Scientist: The binder covers a largely helical surface of a DUF218 domain-containing protein from Vibrionaceae, where leucines and tyrosines lie beside charged side chains.

The target sequence is: MLEPCTVLTWTDNQLITPDTSWVLTHRNYYPRCEQLVTTRSLRELDIYLNQHQYFTEPCGVVDPRFPILAFSYGEGREVNQLIAEQVITIMLSQPRIQAILQWEICDIVLDSQPNFKSRVTSIQFGHNETYMTTKEVALKAIQYTQVRKVNIVAQLWHASRCIRQAVECGWHCISLRGVDAFAPTDPQPWVRHPLSWLLKESRYRYTESQEGNFVIQPRTTV

The starting 66-residue minibinder is: YELTPEEFDILHDAYEAVELGTMDPEELAEFLEENLGIVVEDKKDAYAVAHQLLLDFVLRHFSRNQ

Backbone model:
């Protein structure tokens, strides 16, 4: 059961949430990757993921006084459809909530719920841009509102980076909702499988740690 | 074999190029030999070899953060 959380926090480059755990219970998400990983590597991976947060469980309570900020996962609709469905569910249950949505999510939401047009803002590419990083999404989003508290919707393996980047941009993240899914046919290879995402996220974290922007430390509680 | 951080970056780029279809597995096998000195006996195994090397770097990086 999620406890109310007014602000998700980030300490020593680790997200502090009420209940985080390794998710090897989601081993059914690895069926294509098991042939690439030895039994020893699976045990080491289990230890590693119990000590480093890559997956974040939904947490906090959605506060309708503050907007949704939704991040896309991949270019296609395999996961983005599910993210959009989370956004729609929140917006239906909270009729006055506003949403600031990465454009892939916004397009799906408005395709399904055109009546939400006055309640959504689409985060679009700037001039000459063909890609937005997670940080750029959070930076663009903060320009659309004077409030600094936000409800996050994201893919749950992407969420820790989304929250970290939002906090670094000046957001106070109140809640997280999202989906635990991958997009095996997406043009972006890093969103196709859990291990592909692990490699991509780990490379990001290593680069950030070498630049002094991230501290790679195991969690003391696991 | 233990990748350096520079080797991890270039191998991960090559790994993603195979995923994107801009590099085939035979070219990845050549990459492994030319850049890392790793000979893959069956070139079809290059993808799995690369994946394991990248994963081992990730797992070791964590164990060496002291």
């Amino acid at each position: 059961m999620l406890e109310p959380c007014t602000v998700l926090t980030w300490t020593d480059n680790q997200l502090i949430t009420p209940d985080t755990s390794w998710v090897l219970t989601h081993r059914n998400y690895y069926p294509r990757c098991e042939q690439l990983v030895t039994t020893r590597s699976l045990r080491e991976l289990d230890i590693y993921l119990n000590q480093h947060q890559y997956f974040t469980e939904p947490c906090g309570v959605v506060d309708p006084r503050f907007p949704i900020l939704a991040f896309s996962y991949g270019e296609g609709r395999e996961v983005n459809q599910l993210i959009a469905e989370q956004v729609i569910t929140i917006m239906l249950s909270q009729p006055r909530i506003q949403a600031i949505l990465q454009w892939e999510i916004c397009d799906i939401v408005l395709d399904s719920q055109p009546n939400f047009k006055s309640r959504v803002t689409s985060i679009q590419f700037g001039h000459n841009e063909t890609y937005m990083t997670t940080k750029e999404v959070a930076l663009k989003a903060i320009q659309y509102t004077q409030v600094r508290k936000v409800n996050i919707v994201a893919q749950l393996w992407h969420a820790s980076r989304c929250i970290r980047q939002a906090v670094e941009c000046g957001w106070h993240c109140i809640s997280l909702r999202g989906v635990d899914a991958f997009a095996p046919t997406d043009p972006q290879p890093w969103v196709r499988h859990p291990l592909s995402w692990l490699l991509k996220e780990s490379r990001y974290r290593y680069t950030e740690s070498q630049e002094g922007n991230f501290v790679i430390q195991p969690r003391t509680t696991v | 074999y233990e990748l350096t951080p520079e080797e991890f970056d270039i191998l991960h780029d090559a790994y993603e190029a195979v995923e994107l279809g801009t590099m085939d597995p035979e070219e990845l096998a050549e990459f492994l030999e030319e850049n890392l000195g790793i000979v893959v006996e069956d070139k079809k195994d290059a993808y799995a070899v690369a994946h394991q090397l990248l994963l081992d770097f990730v797992l070791r990086h964590f164990s060496r953060n002291q």

Colleague: Its first and third helices form the interface. Every structure and outcome here is computed, with nothing measured in a laboratory.

Scientist: What happens with leucine 54 to asparagine, in the binder's third helix?

Colleague: Predicted binding is much weaker than for the starting design. Leu54 rests against target Leu199, and with asparagine no reliable binding pose emerges. A polar amide probably suits that greasy contact poorly.

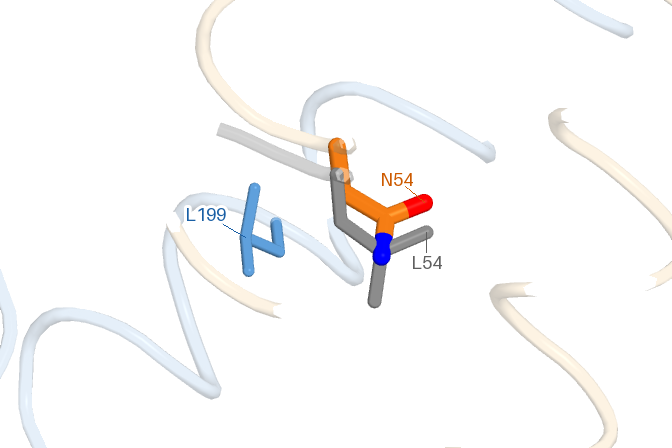
Leucine 54 to asparagine beside target Leu199, with the old side chain gray, the new one orange and target residues blue. Here and below, any dashes link polar atoms that lie close in one sampled model; the text goes by what most predictions agree on, which may be fewer bonds.

Scientist: What about phenylalanine 8 to glutamine, glutamate 19 to tyrosine, glutamine 52 to threonine and aspartate 56 to glutamate together?

Colleague: The modelled interface deteriorates sharply, leaving the binder's placement uncertain. Originally, Phe8 meets target Arg203, Glu19 pairs with target Arg192, and Gln52 hydrogen-bonds to target Ser41, which Asp56 only grazes. No single replacement can be blamed.

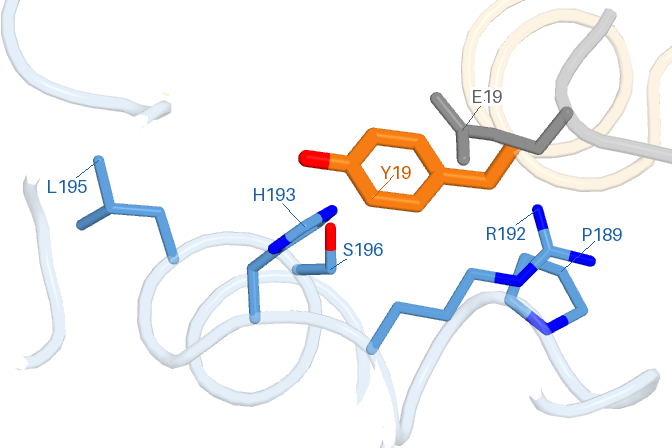
Glutamate 19 to tyrosine, overlaid on the earlier pose, near target Pro189 and Arg192.

Scientist: And leucine 55 to asparagine, in the third helix?

Colleague: That is predicted to be very damaging. Leu55 touches target Val37, and the variant has no dependable pose, suggesting that this nonpolar contact matters.

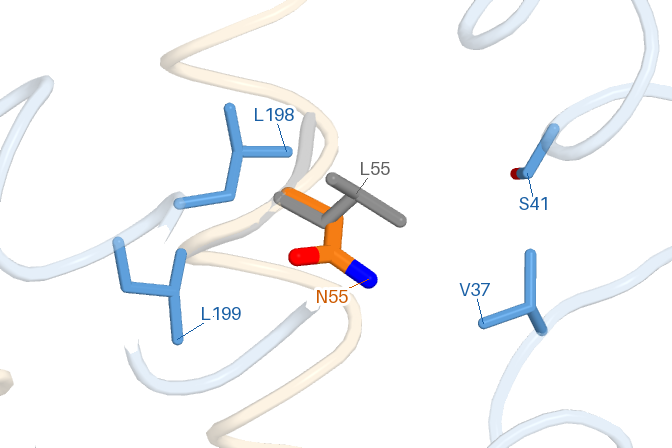
Leucine 55 to asparagine, overlaid on the earlier pose, near target Val37 and Leu198.

Scientist: How does histidine 12 to tyrosine fare, in the first helix?

Colleague: The modelled interface improves, making this design the current lead. Both rings lie against target Leu199, Lys200 and Arg203. Histidine's hydrogen bond to Arg203 disappears, as do some contacts from binder Asp9 and His61, so the larger ring may compensate by fitting these long side chains better.

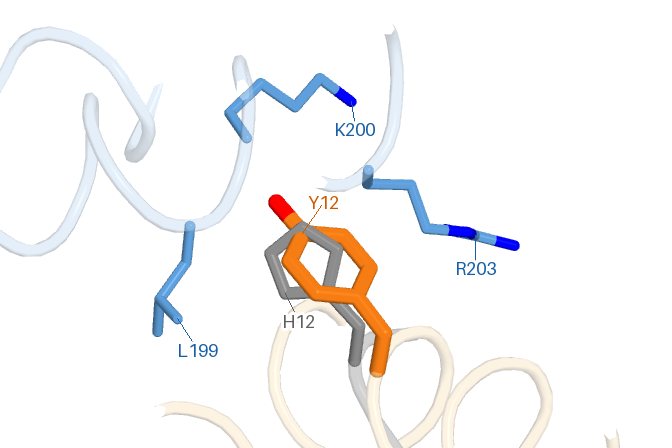
Histidine 12 to tyrosine beside target Leu199, Lys200 and Arg203.

Scientist: On that lead, what does glutamate 19 to threonine do?

Colleague: Predicted binding is far weaker, with no trustworthy pose. Glu19 contacts target Pro189 and forms a salt bridge and a backbone hydrogen bond with target Arg192. Short, branched threonine plausibly lacks the reach, and is less comfortable in a helix.

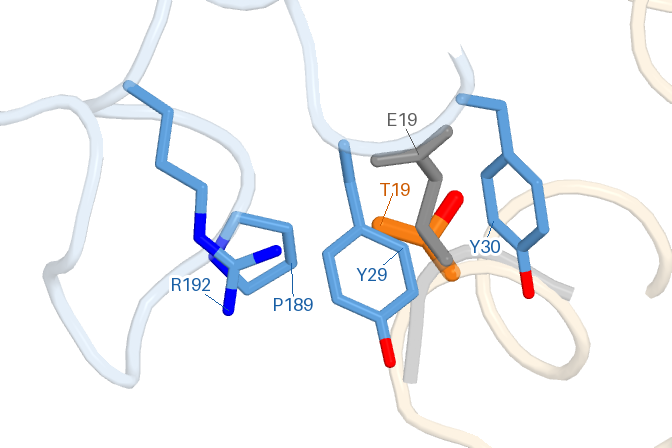
Glutamate 19 to threonine near target Pro189 and Arg192.

Scientist: And aspartate 9 to leucine, in the same helix?

Colleague: It is predicted to be advantageous and is carried forward. Aspartate's salt bridge with target Arg203 gives way to leucine packing against target Arg203 and Tyr206. Binder Asp13 already pairs with that arginine, so covering nonpolar surface may be more useful here.

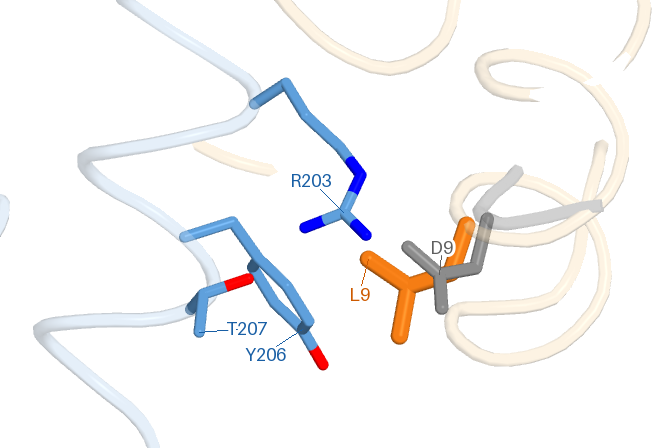
Aspartate 9 to leucine beside target Arg203 and Tyr206.

Scientist: Suppose the third helix takes glutamine 52 to asparagine, leucine 54 to glutamate, leucine 59 to threonine and phenylalanine 62 to methionine.

Colleague: The modelled interface deteriorates greatly, and the binder cannot be placed reliably. In the current lead, Leu59 and Phe62 both contact target Tyr48, while Gln52 and Leu54 meet target Ser41 and Leu199. Lost hydrophobic packing is a likely cause, though the replacements' effects are inseparable.

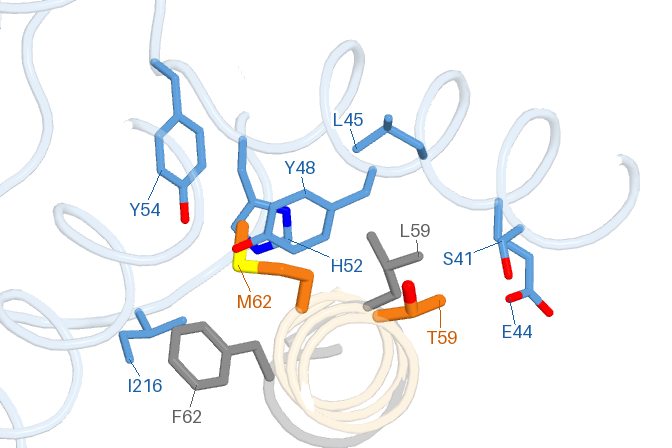
Phenylalanine 62 to methionine and leucine 59 to threonine, overlaid on the earlier pose, near target Leu45, Tyr48 and Ile216.

Scientist: What of tyrosine 12 to phenylalanine, aspartate 13 to asparagine, leucine 55 to alanine and leucine 59 to isoleucine?

Colleague: Together they are predicted to be severely damaging, and no convincing pose remains. Asparagine removes the charge facing target Arg203, and alanine shortens the side chain facing target Val37. Either could contribute, as could the two subtler replacements.

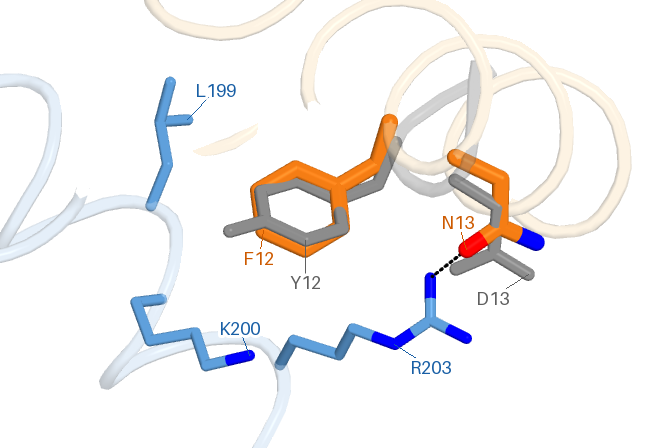
Tyrosine 12 to phenylalanine and aspartate 13 to asparagine near target Leu199, Lys200 and Arg203.

Scientist: And glutamine 52 to methionine alone?

Colleague: Predicted binding is much weaker. The hydrogen bond to target Ser41 goes, and methionine finds no lasting partner. The binder shifts, and its Leu59 and Arg60 lose contact with target Glu44. Glutamine's polar tip may help position this helix.

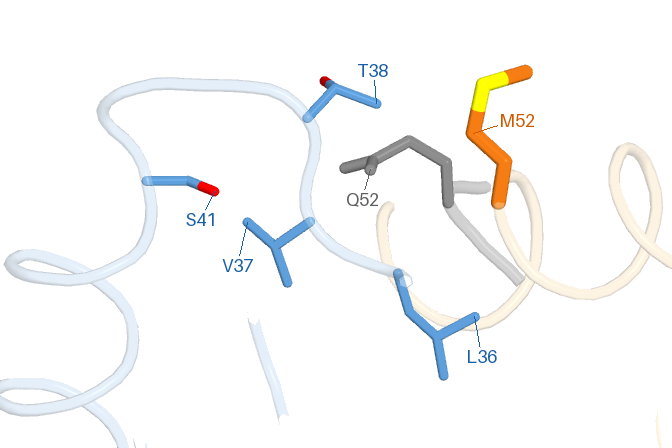
Glutamine 52 to methionine near target Val37, Thr38 and Ser41.

Scientist: What about serine 63 to asparagine, near that helix's end?

Colleague: The modelled interface deteriorates markedly. Both side chains merely brush the target around His52. Binder Arg60 loses its salt bridge to target Glu44, but the contacts do not clearly explain so large an effect.

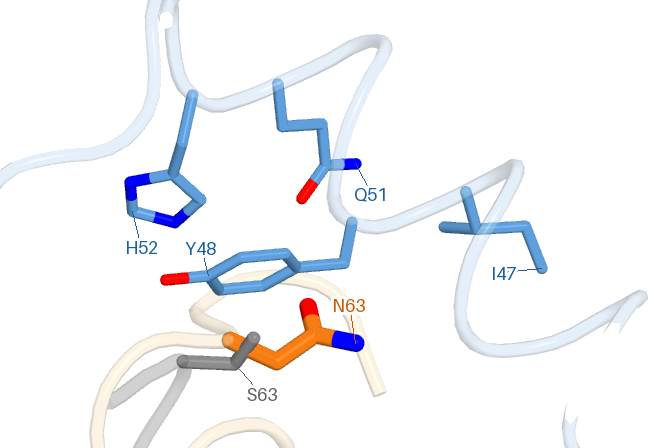
Serine 63 to asparagine near target Tyr48, Gln51 and His52.

Scientist: How do proline 25 to alanine and histidine 61 to tyrosine fare together?

Colleague: Predicted binding is stronger, and both join the current lead. Tyr61 reaches target Tyr206, whereas His61 has no persistent contact in the preceding lead. Position 25, in the second helix, engages the target in neither design. The aromatic contact is a plausible cause, but alanine could also help the fold.

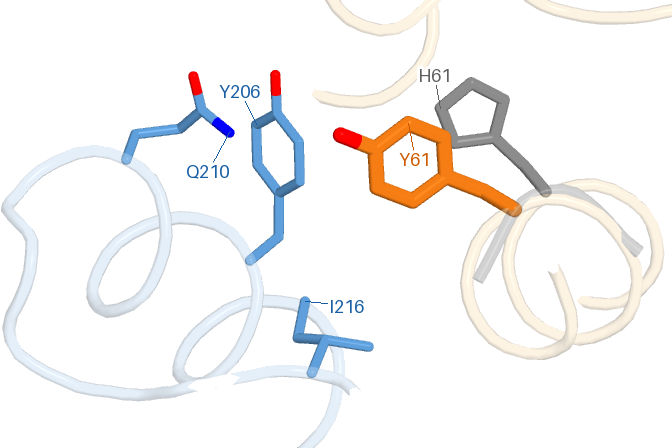
Histidine 61 to tyrosine near target Tyr206, Gln210 and Ile216.

Scientist: And leucine 20 to methionine, in the first helix?

Colleague: It is predicted to be tolerated, with essentially no change, so the current lead keeps leucine. Either side chain rests on target Pro189, apparently offering similar nonpolar cover.

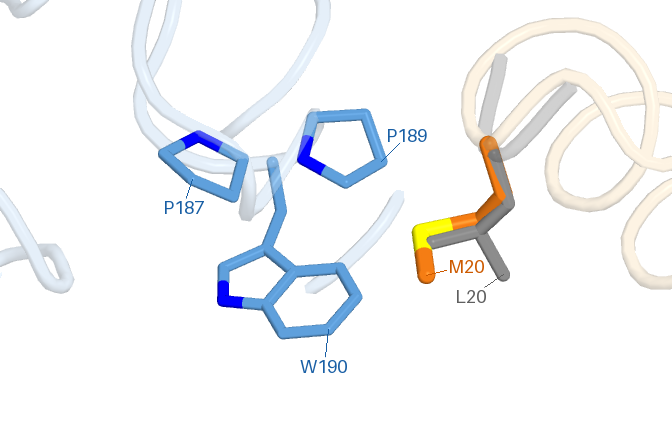
Leucine 20 to methionine near target Pro187, Pro189 and Trp190.

Scientist: What does tyrosine 15 to arginine do in that helix?

Colleague: The modelled interface deteriorates. Arginine retains the contact with target Leu199 and adds a hydrogen bond to target Ser196, but binder Glu16 loses its salt bridge with target Lys200. The added positive charge may disturb that pairing in this design.

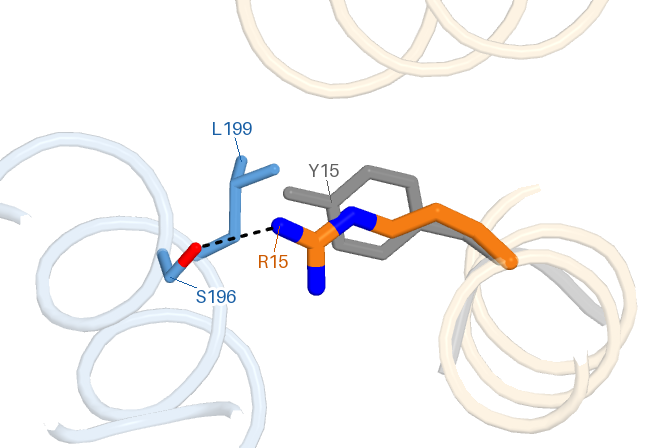
Tyrosine 15 to arginine beside target Ser196 and Leu199.

Scientist: Consider leucine 54 to methionine, arginine 60 to histidine, phenylalanine 62 to glutamine and serine 63 to phenylalanine.

Colleague: That combination is predicted to be highly damaging. The binder moves, and Phe63 takes over target Arg205, Tyr206 and Ile216 from Phe62, while Gln62 meets target His52 and Gln217. Met54 still touches target Leu199, and His60 makes little contact. Relocating the ring may upset the fit, though no replacement is isolated.

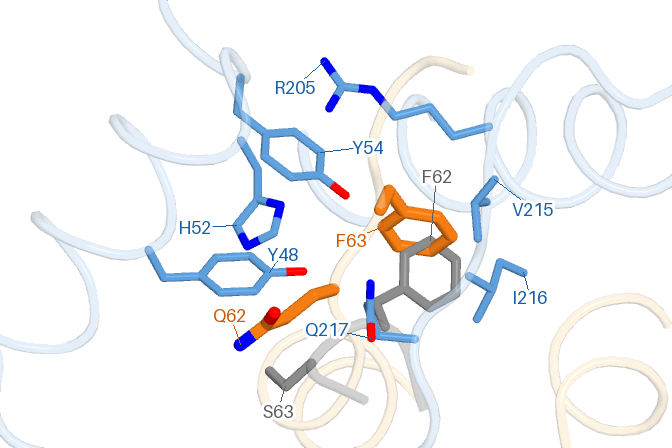
Phenylalanine 62 to glutamine and serine 63 to phenylalanine near target Tyr48, His52, Arg205 and Ile216.

Scientist: And leucine 59 to arginine, in the third helix?

Colleague: Predicted binding is far weaker, without a credible pose. Leu59 nestles against target Glu44, Leu45 and Tyr48. Despite the nearby acid, this spot seems to need hydrophobic packing more than an opposite charge.

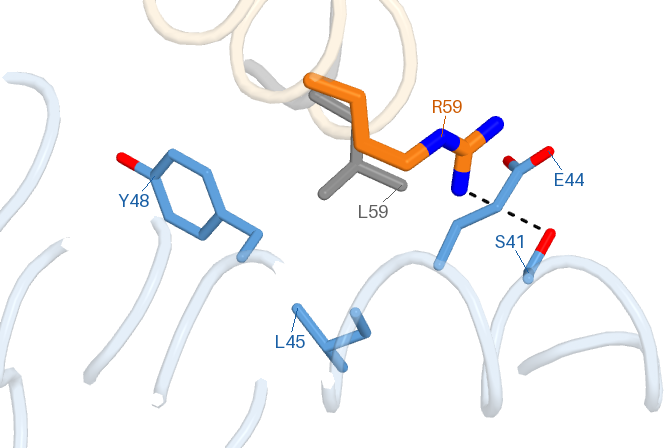
Leucine 59 to arginine near target Glu44, Leu45 and Tyr48.

Scientist: What about tyrosine 15 to tryptophan?

Colleague: It is predicted to be damaging. The larger ring lies against target Ser196 instead of Leu199, perhaps trading a hydrophobic partner for a less suitable polar one.

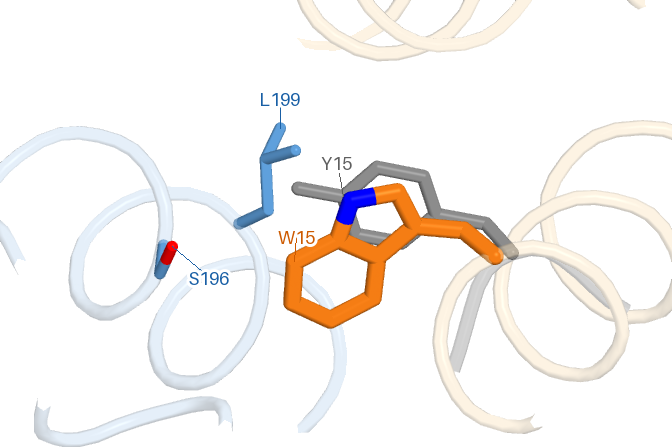
Tyrosine 15 to tryptophan beside target Ser196 and Leu199.

Scientist: What happens with tyrosine 12 to phenylalanine, tyrosine 15 to arginine, histidine 51 to threonine and serine 63 to asparagine?

Colleague: The modelled interface improves, and all four are kept. Phe12 preserves tyrosine's contacts, and Arg15 again meets target Ser196 and Leu199. Thr51 packs against target Leu36 and Val37, giving up histidine's hydrogen bond to the Leu36 backbone and its contacts with target Leu195 and Leu199. New hydrogen bonds link binder Asn63, Gln52 and Asp56 to target His52, the Thr38 backbone and Ser41, respectively.

Arg15 and Asn63 are each predicted to be damaging alone, so context evidently matters. The third helix may settle differently, but no one replacement earns the credit.

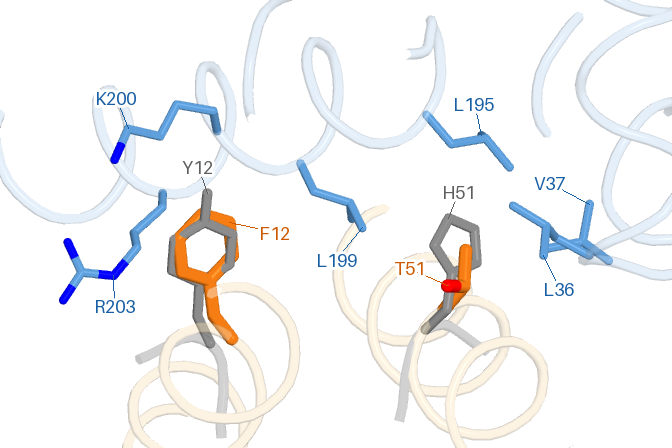
Histidine 51 to threonine and tyrosine 12 to phenylalanine near target Leu36, Val37, Leu199 and Arg203.

Scientist: And glutamate 16 to leucine, tyrosine 47 to valine, threonine 51 to glutamate and phenylalanine 62 to isoleucine?

Colleague: Predicted binding is much weaker, and the pose becomes uncertain. The design removes the charge paired with target Lys200, drops rings contacting target Leu36 and Tyr48, and puts an acid at a position facing target Val37. Any of these could contribute.

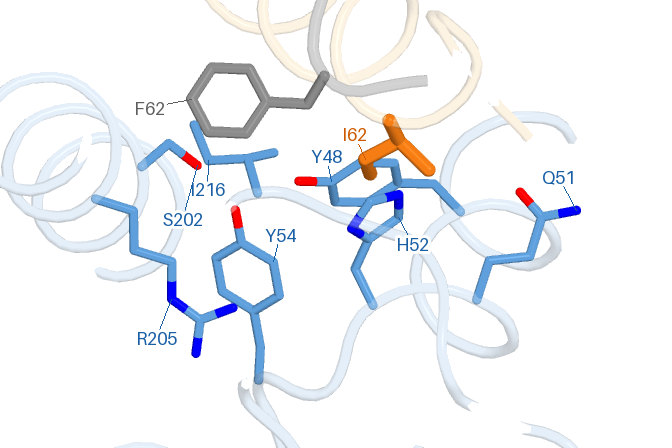
Phenylalanine 62 to isoleucine, overlaid on the earlier pose, near target Tyr48, His52, Ser202 and Ile216.

Scientist: Which design comes out best overall?

Colleague: The one carrying Leu9, Phe12, Arg15, Ala25, Thr51, Tyr61 and Asn63. Its interface is confidently modelled, and predicted binding is far stronger than at the start.

Its sequence is: YELTPEEFLILFDAREAVELGTMDAEELAEFLEENLGIVVEDKKDAYAVATQLLLDFVLRYFNRNQ

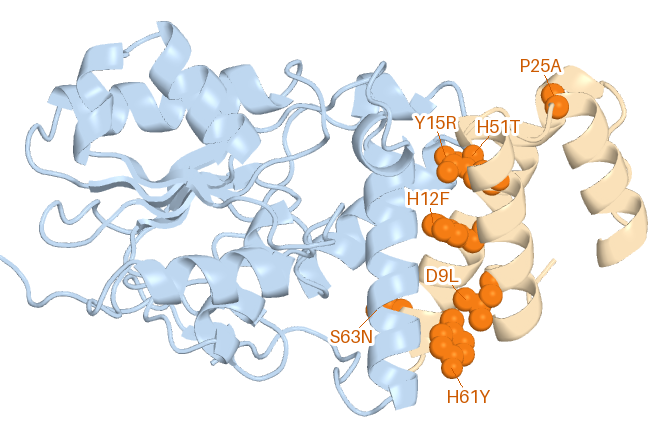
The whole final complex, with the target pale blue, the binder pale orange and side chains that differ from the start as orange spheres.

Scientist: So what does this target want from a binder?

Colleague: The predictions favor a hydrophobic third-helix face, with binder Leu54, Leu55 and Leu59 against target Leu199, Val37 and the Leu45 and Tyr48 patch. They also favor leucine at binder position 9 and phenylalanine or tyrosine at 12, both along target Arg203. Rings at binder positions 61 and 62 appear to suit target Tyr206, though that evidence comes from combined replacements.

Around this core, they favor binder Glu19 near target Arg192 and binder Gln52 hydrogen-bonded to target Ser41. The best design also keeps Asp13 and Glu16 paired with target Arg203 and Lys200. Binder position 20 accepts leucine or methionine, while 15 and 63 depend on accompanying replacements. The predictions argue against polar or charged substitutes for the core leucines, tryptophan at 15, threonine at 19 and methionine at 52.